# Antibody Fv variants against the HMA domain of mercuric reductase

The antibody covered a largely helical face, with its adjoining loops, on the heavy-metal-associated (HMA) domain of mercuric reductase from Shewanella putrefaciens. All structures and outcomes here were computed from modelled interfaces, not measured.

Target sequence: MILLSIEGMTCPSCVAHVKEALDAIEGVNKVEISYENARATITTNGGVSVTVLIGAIEALGYIAK

Starting antibody: VH: QVQLVQSGAEVKKPGASVKVSCKASGYSLTDYAMHWVRQAPGQGLEWMGYIIPKRGAIKYNEKFKGKATMTSDTSASTAYMELSSLRSDDTAVYYCARATEDDDNIADYWGQGTTVTVSS VL: DIVMTQSPSTLSASVGDRVTITCKASQSVFKYLAWYQQKPGKAPKLLISDSNKLQSGVPSRFSGSGSGTEFTLTISSLQPDDFATYFCQQEFAIYLTFGQGTKLEIK

In silico complex, binder last:
Amino acid sequence: MILLSIEGMTCPSCVAHVKEALDAIEGVNKVEISYENARATITTNGGVSVTVLIGAIEALGYIAK
Amino acid sequence: QVQLVQSGAEVKKPGASVKVSCKASGYSLTDYAMHWVRQAPGQGLEWMGYIIPKRGAIKYNEKFKGKATMTSDTSASTAYMELSSLRSDDTAVYYCARATEDDDNIADYWGQGTTVTVSS
Amino acid sequence: DIVMTQSPSTLSASVGDRVTITCKASQSVFKYLAWYQQKPGKAPKLLISDSNKLQSGVPSRFSGSGSGTEFTLTISSLQPDDFATYFCQQEFAIYLTFGQGTKLEIK
Repeated sequence: MILLSIEGMTCPSCVAHVKEALDAIEGVNKVEISYENARATITTNGGVSVTVLIGAIEALGYIAK
Repeated sequence: QVQLVQSGAEVKKPGASVKVSCKASGYSLTDYAMHWVRQAPGQGLEWMGYIIPKRGAIKYNEKFKGKATMTSDTSASTAYMELSSLRSDDTAVYYCARATEDDDNIADYWGQGTTVTVSS
Repeated sequence: DIVMTQSPSTLSASVGDRVTITCKASQSVFKYLAWYQQKPGKAPKLLISDSNKLQSGVPSRFSGSGSGTEFTLTISSLQPDDFATYFCQQEFAIYLTFGQGTKLEIK
């Protein structure tokens, strides 16, 4: 389970975009996103690096930590 | 009814600066993303960046970092975009555009545009 | 960055024609694509979001389709008010990337 903060995400549709991007990554099992708490909770098979997850979010124009 | 009214046309010389205003009415400026988009004569639409006043979030297109500065004055219900070190290829119509209620990534209300002409 | 490419760049058509404009994304944007209409001297107007969701007040002769990397805007029976430039725009990333535009002209 990986926890990331996401800055710049201010609408429910933004949540759907981030979820879609993360769900498309091989090895990602579950993605839960709260725009109210500015957080993503990501469950993987253990073969996905945090750097890859952060990169996917930042490619959409947000800031992930 | 949402309305965005922009400042009037500007004629500038190379090296000058210009500050375009975008006055919002019919909604709270603080609650929505405001995009800035330019359109050079005969060209398409080019995204410059956004500001979200409530969250303090500002994102620039890399092309415009150091060129454009976006600010807002929520007490005056006005967003601003300042362009520095103007060049002739900065001649364009500049639009402010408010994001939709559901999605920051699209805009349903646009200002009328501000023409900035840069010439010697 | 996501690059949006429209075709054709210019389209000549007559009132009553069925018109199709195509937009291609350099990578999948899933269903997240918008269409705008712009008349000379005016700001763009949002017509369609999420590939095929018509905005309020937009005539039903406008429709959108597609997903992934290829999208179309269709006007089923062209009216005089429809002569304008049309832009697609990806909604997937917050940095709004527009197609170069398609100018629809009266034949």

Antibody residues are marked heavy or light and numbered sequentially along each chain; all others belong to the target. Each round mutated the reference, the best design so far, and was compared with it.

## Heavy Asp104Tyr and light Tyr32Phe

With tyrosine in place of heavy Asp104 and phenylalanine in place of light Tyr32, the design ranked worse. The new tyrosine lay against Thr10 and Cys11 but lacked the aspartate's hydrogen bond to Thr10 and its Cys14 contact. Phenylalanine still rested on His17 and Glu20 but had no hydroxyl to bond with Glu20. Either mutation could have been responsible.

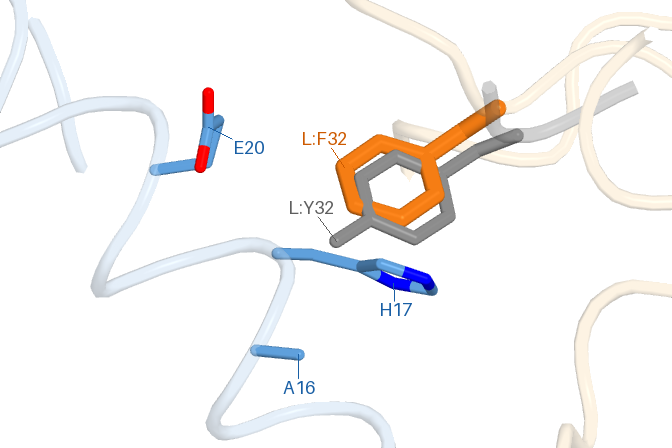
Phenylalanine (new, orange) in place of light Tyr32 (old, gray), with target Ala16, His17 and Glu20 (blue). Only one of the repeated predictions is pictured each time, with dashes for its possible hydrogen bonds; a bond that most other predictions lack is treated as absent in the text.

## Light Tyr32Val

Valine in place of light Tyr32 was predicted to bind far worse. The CDR-L1 tyrosine had covered His17 and Glu20 and hydrogen-bonded to the latter. Valine was probably too short for either role, though the variant could not be placed reliably on the target.

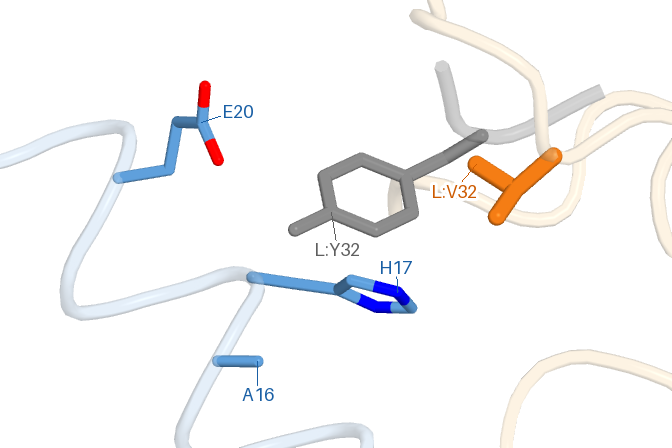
Valine in place of light Tyr32, with target Ala16, His17 and Glu20.

## Heavy Arg55Glu and light Phe92Leu

Glutamate in place of heavy Arg55, with leucine in place of light Phe92, outperformed the start in silico and became the reference. The CDR-H2 glutamate reversed the charge while keeping contact with Thr10. In CDR-L3, leucine retained the ring's packing against His17 and Leu60 but not Ala21. These contacts did not explain the gain.

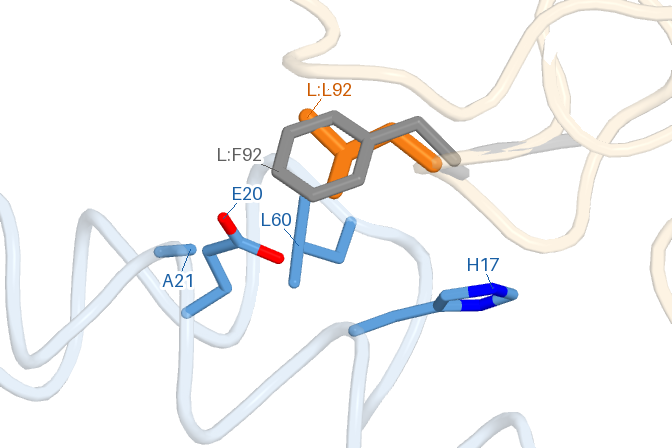
Leucine in place of light Phe92, with target His17, Glu20, Ala21 and Leu60.

## Light Tyr95Phe

Phenylalanine in place of light Tyr95 ranked about the same and was not kept. The ring still met Gly61, while the hydrogen bond to the Ala59 backbone disappeared, suggesting that this bond contributed little.

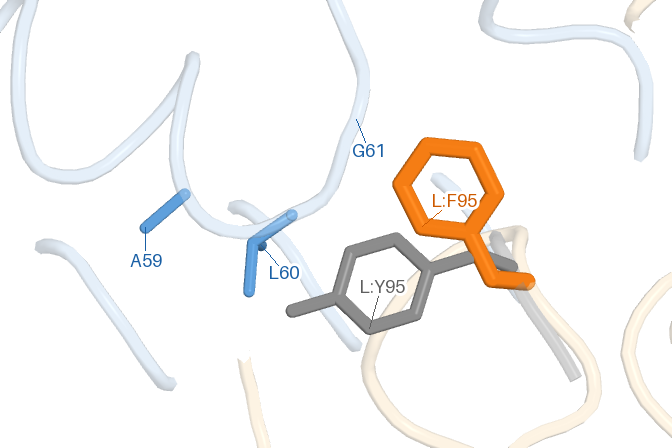
Phenylalanine in place of light Tyr95, with target Ala59, Leu60 and Gly61.

## Heavy Ile52Tyr and light Leu92Phe

Predicted binding hardly changed with tyrosine in place of heavy Ile52 and phenylalanine in place of light Leu92, so the reference stood. Tyrosine touched Thr10 as isoleucine had. Phenylalanine regained Ala21 and added a backbone hydrogen bond to His17, but heavy Asn105 lost His17 and light Phe30 lost Ala21. Gains and losses may have cancelled.

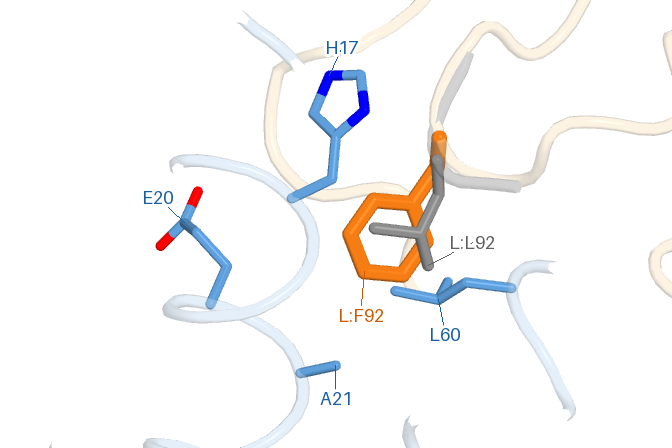
Phenylalanine in place of light Leu92, with target His17, Glu20, Ala21 and Leu60.

## Heavy Asp103His and light Tyr32Gly

Histidine in place of heavy Asp103, with glycine in place of light Tyr32, ranked far worse. The aspartate had rested against Ser13, and the tyrosine against His17 and Glu20. No dependable arrangement emerged for the variant. Given the valine result, losing the tyrosine was a plausible cause, but the histidine's effect was not isolated.

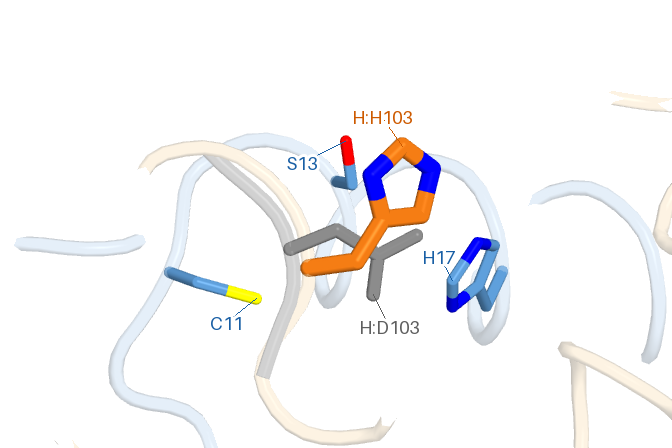
Histidine in place of heavy Asp103, overlaid on the reference pose, with target Cys11, Ser13 and His17.

## Heavy Asp104Gln

The modelled interaction got stronger with glutamine in place of heavy Asp104, and this CDR-H3 mutation was carried forward. Glutamine kept the Thr10 hydrogen bond and Cys11 contact, though not the packing on Cys14. The contacts showed no obvious gain; perhaps a neutral amide suited this cysteine-bearing patch better than a charged carboxylate.

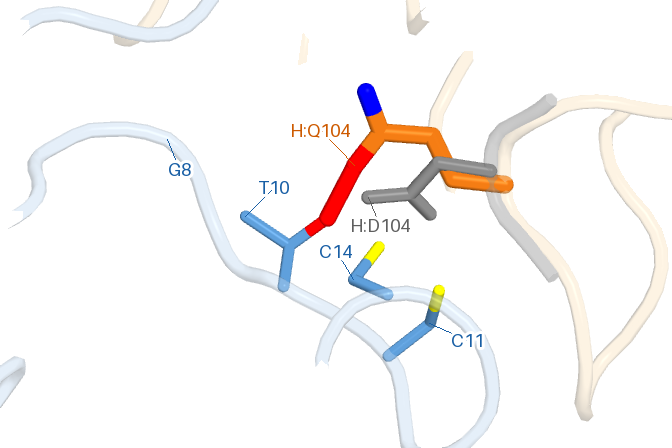
Glutamine in place of heavy Asp104, with target Gly8, Thr10, Cys11 and Cys14.

## Light Phe30Ser and Ile94Trp

Serine in place of light Phe30 and tryptophan in place of light Ile94 gave a design far inferior by the score. Phenylalanine had covered Glu20, Ala21 and Ala24, while isoleucine had met Gly61 and Tyr62 and bonded backbone to backbone with Leu60. The variant's position was uncertain, leaving lost helix coverage and crowding by tryptophan as possible causes.

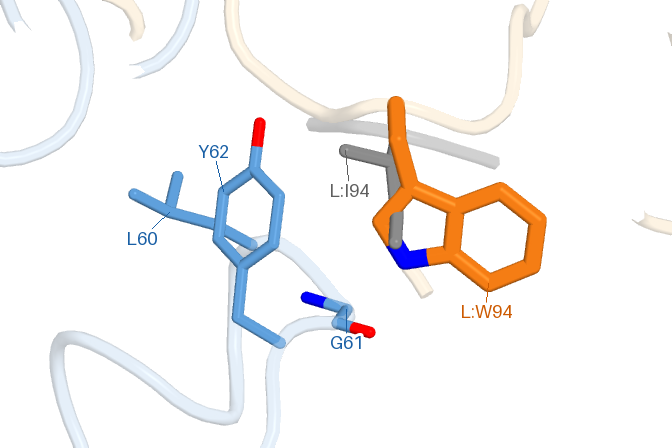
Tryptophan in place of light Ile94, with target Leu60, Gly61 and Tyr62.

## Heavy Asn105Ser and light Tyr95Leu

Serine in place of heavy Asn105, with leucine in place of light Tyr95, underperformed in silico. Asparagine had hydrogen-bonded to His17, which the shorter serine only grazed. Leucine kept Gly61 but lost the Leu60 contact and Ala59 bond. New contacts elsewhere, including a bond from heavy Tyr50 to the Gly61 backbone, apparently did not compensate.

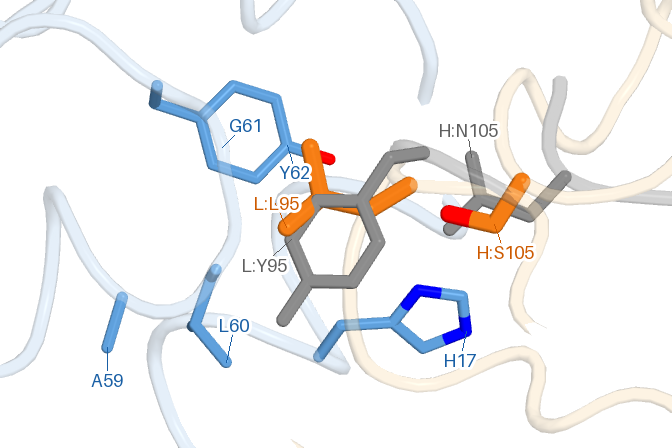
Leucine in place of light Tyr95 and serine in place of heavy Asn105, with target His17 and Ala59 through Tyr62.

## Light Tyr32Lys

With lysine in place of light Tyr32, the modelled interaction got much weaker. Lysine reached His17 but, despite its positive charge, did not engage Glu20. Heavy Asp102 and heavy Asp103 also lost their hold on Ser13. A flexible charged chain seemed a poor substitute for a ring presenting a hydroxyl.

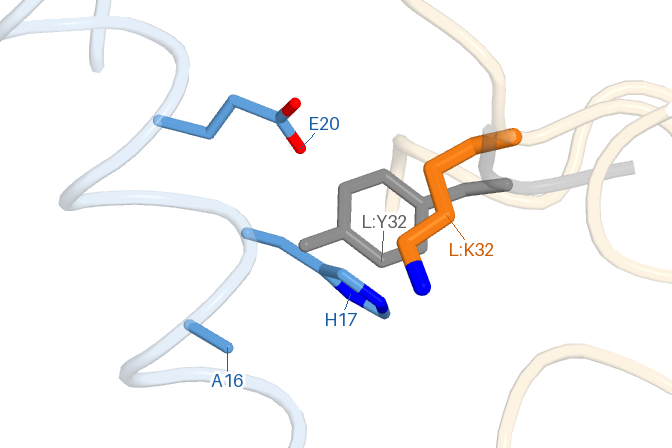
Lysine in place of light Tyr32, with target Ala16, His17 and Glu20.

## Light Leu92Asn

Asparagine in place of light Leu92 ranked far worse. It only brushed His17 and Leu60, where leucine had sat closely, and light Tyr32 stopped packing against Glu20. Since the side chains are broadly similar in size, the site probably favored a hydrophobic one.

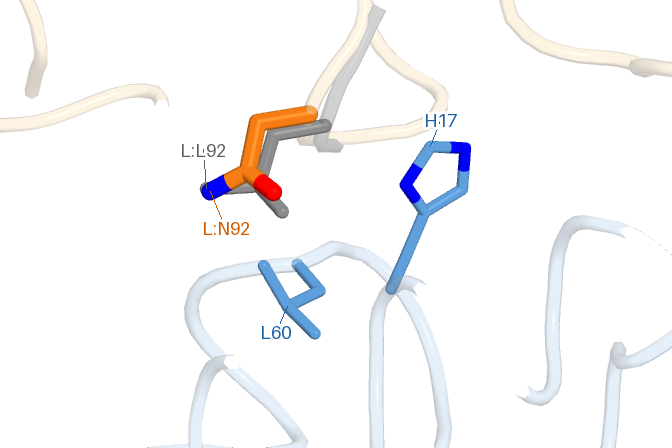
Asparagine in place of light Leu92, with target His17 and Leu60.

## Heavy Ala99Gly and Ala107Leu

Glycine in place of heavy Ala99, with leucine in place of heavy Ala107, was superior by the score and became the reference. Neither position had lasting contact with the target before or after. Elsewhere, heavy Asp102 gained a hydrogen bond to Ser13, heavy Asp103 bonded to His17, and heavy Glu55 settled back against Thr10. The bonds from heavy Asn105 to His17 and light Tyr95 to Ala59 were lost. The pair may have acted indirectly by reshaping CDR-H3.

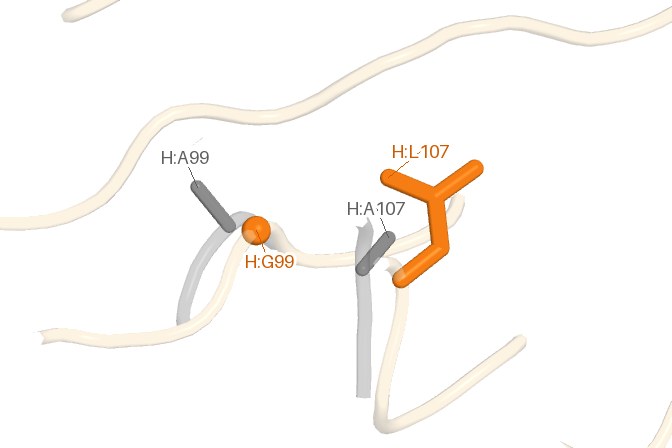
Glycine in place of heavy Ala99 and leucine in place of heavy Ala107, with no target residue near enough to show.

## Light Glu91Tyr

Tyrosine in place of light Glu91 was predicted to bind worse. Its backbone hydrogen bond to His17 survived, so the cost was probably indirect. Thr10 exchanged heavy Ile52 and heavy Glu55 for other partners, and heavy Asp102 lost its backbone-to-backbone bond with Ser13.

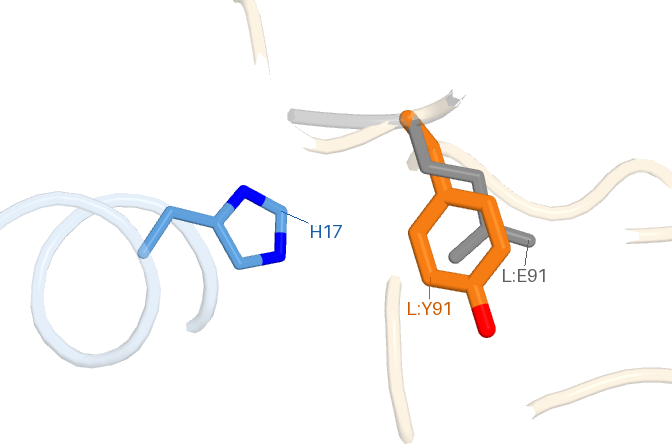
Tyrosine in place of light Glu91, with target His17.

## Heavy Gln104Gly and light Leu92Asn

Glycine in place of heavy Gln104, with asparagine in place of light Leu92, greatly underperformed in silico. In this reference, glutamine bonded to Thr10 and lay against Cys11 and Cys14; glycine scarcely reached Cys11. Asparagine again made only glancing contact with His17 and Leu60. Because it had been very costly alone, the glycine's share remained unclear.

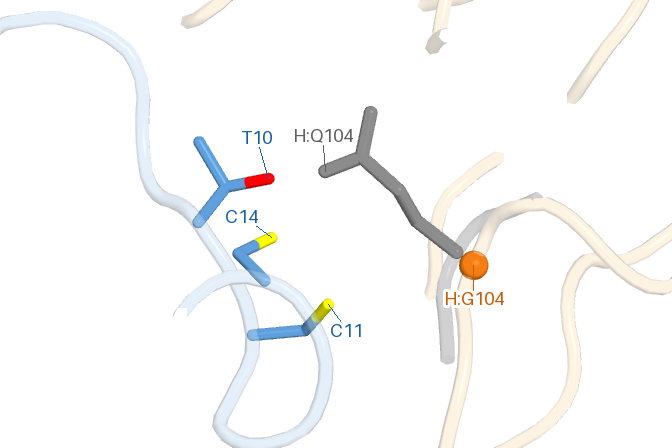
Glycine in place of heavy Gln104, with target Thr10, Cys11 and Cys14.

## Heavy Glu101Pro and Gln104Pro

Prolines in place of heavy Glu101 and heavy Gln104 ranked far worse. The first gave up faint contacts with Cys11 and Pro12, and the second kept Cys11 but lost Cys14 and the Thr10 bond. Heavy Asp102 also lost bonds to Ser13. Proline restricts the backbone and cannot donate a hydrogen bond, so the pair may have distorted the loop.

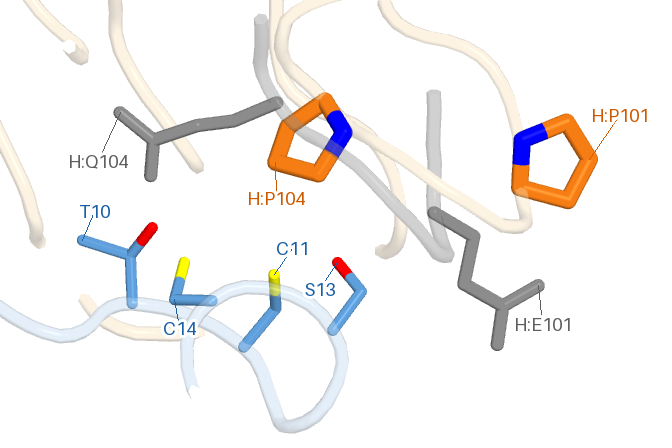
Prolines in place of heavy Glu101 and Gln104, with target Thr10, Cys11, Ser13 and Cys14.

## Light Ile94Leu and Tyr95Val

Leucine in place of light Ile94 and valine in place of light Tyr95 left the ranking about level, and neither was kept. Leucine preserved the backbone bond with Leu60 and the packing against Gly61 and Tyr62. Valine lost the tyrosine's Gly61 contact, apparently at little cost.

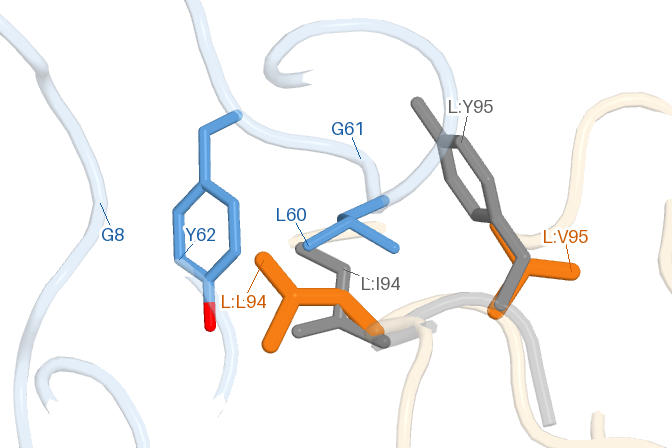
Leucine in place of light Ile94 and valine in place of light Tyr95, with target Gly8, Leu60, Gly61 and Tyr62.

## Heavy Arg55Glu, Ala99Gly, Asp104Gln and Ala107Leu with light Phe92Leu

The best design combined the mutations from the third, seventh and twelfth rounds. It ranked far better than the start, and its interface was predicted with confidence.

Final antibody: VH: QVQLVQSGAEVKKPGASVKVSCKASGYSLTDYAMHWVRQAPGQGLEWMGYIIPKEGAIKYNEKFKGKATMTSDTSASTAYMELSSLRSDDTAVYYCARGTEDDQNILDYWGQGTTVTVSS VL: DIVMTQSPSTLSASVGDRVTITCKASQSVFKYLAWYQQKPGKAPKLLISDSNKLQSGVPSRFSGSGSGTEFTLTISSLQPDDFATYFCQQELAIYLTFGQGTKLEIK

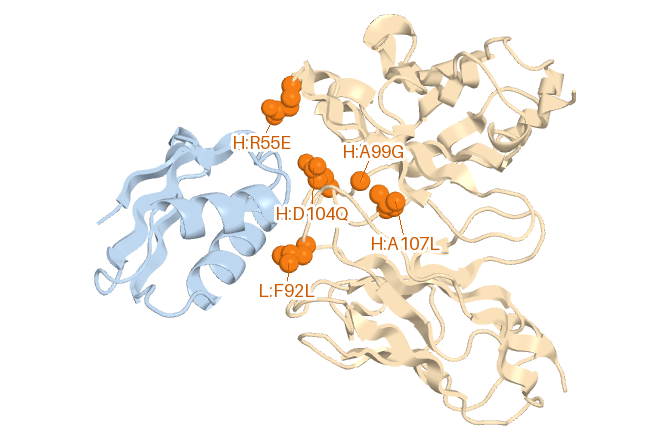
The final complex, with the target pale blue, the antibody pale orange and side chains that differ from the start as orange spheres.

Against His17 and Glu20, the predictions favored tyrosine at light 32, offering both a ring and a hydroxyl. Between His17 and Leu60, they favored a hydrophobic side chain at light 92, such as leucine or phenylalanine. Light Phe30 covered the neighboring helix, and light 94 accepted isoleucine or leucine beside Gly61 and Tyr62. Light 95 appeared more tolerant.

At Thr10 and the cysteines, the predictions favored glutamine, a neutral hydrogen-bonding residue, at heavy 104. Heavy Asp102 and heavy Asp103 supplied bonds to Ser13 and His17, possibly helped by heavy Gly99 and heavy Leu107 together.

The predictions argued against small or positively charged residues at light 32, asparagine at light 92 and tyrosine at light 91. They also disfavored the paired CDR-H3 prolines, and serine at light 30 combined with tryptophan at light 94.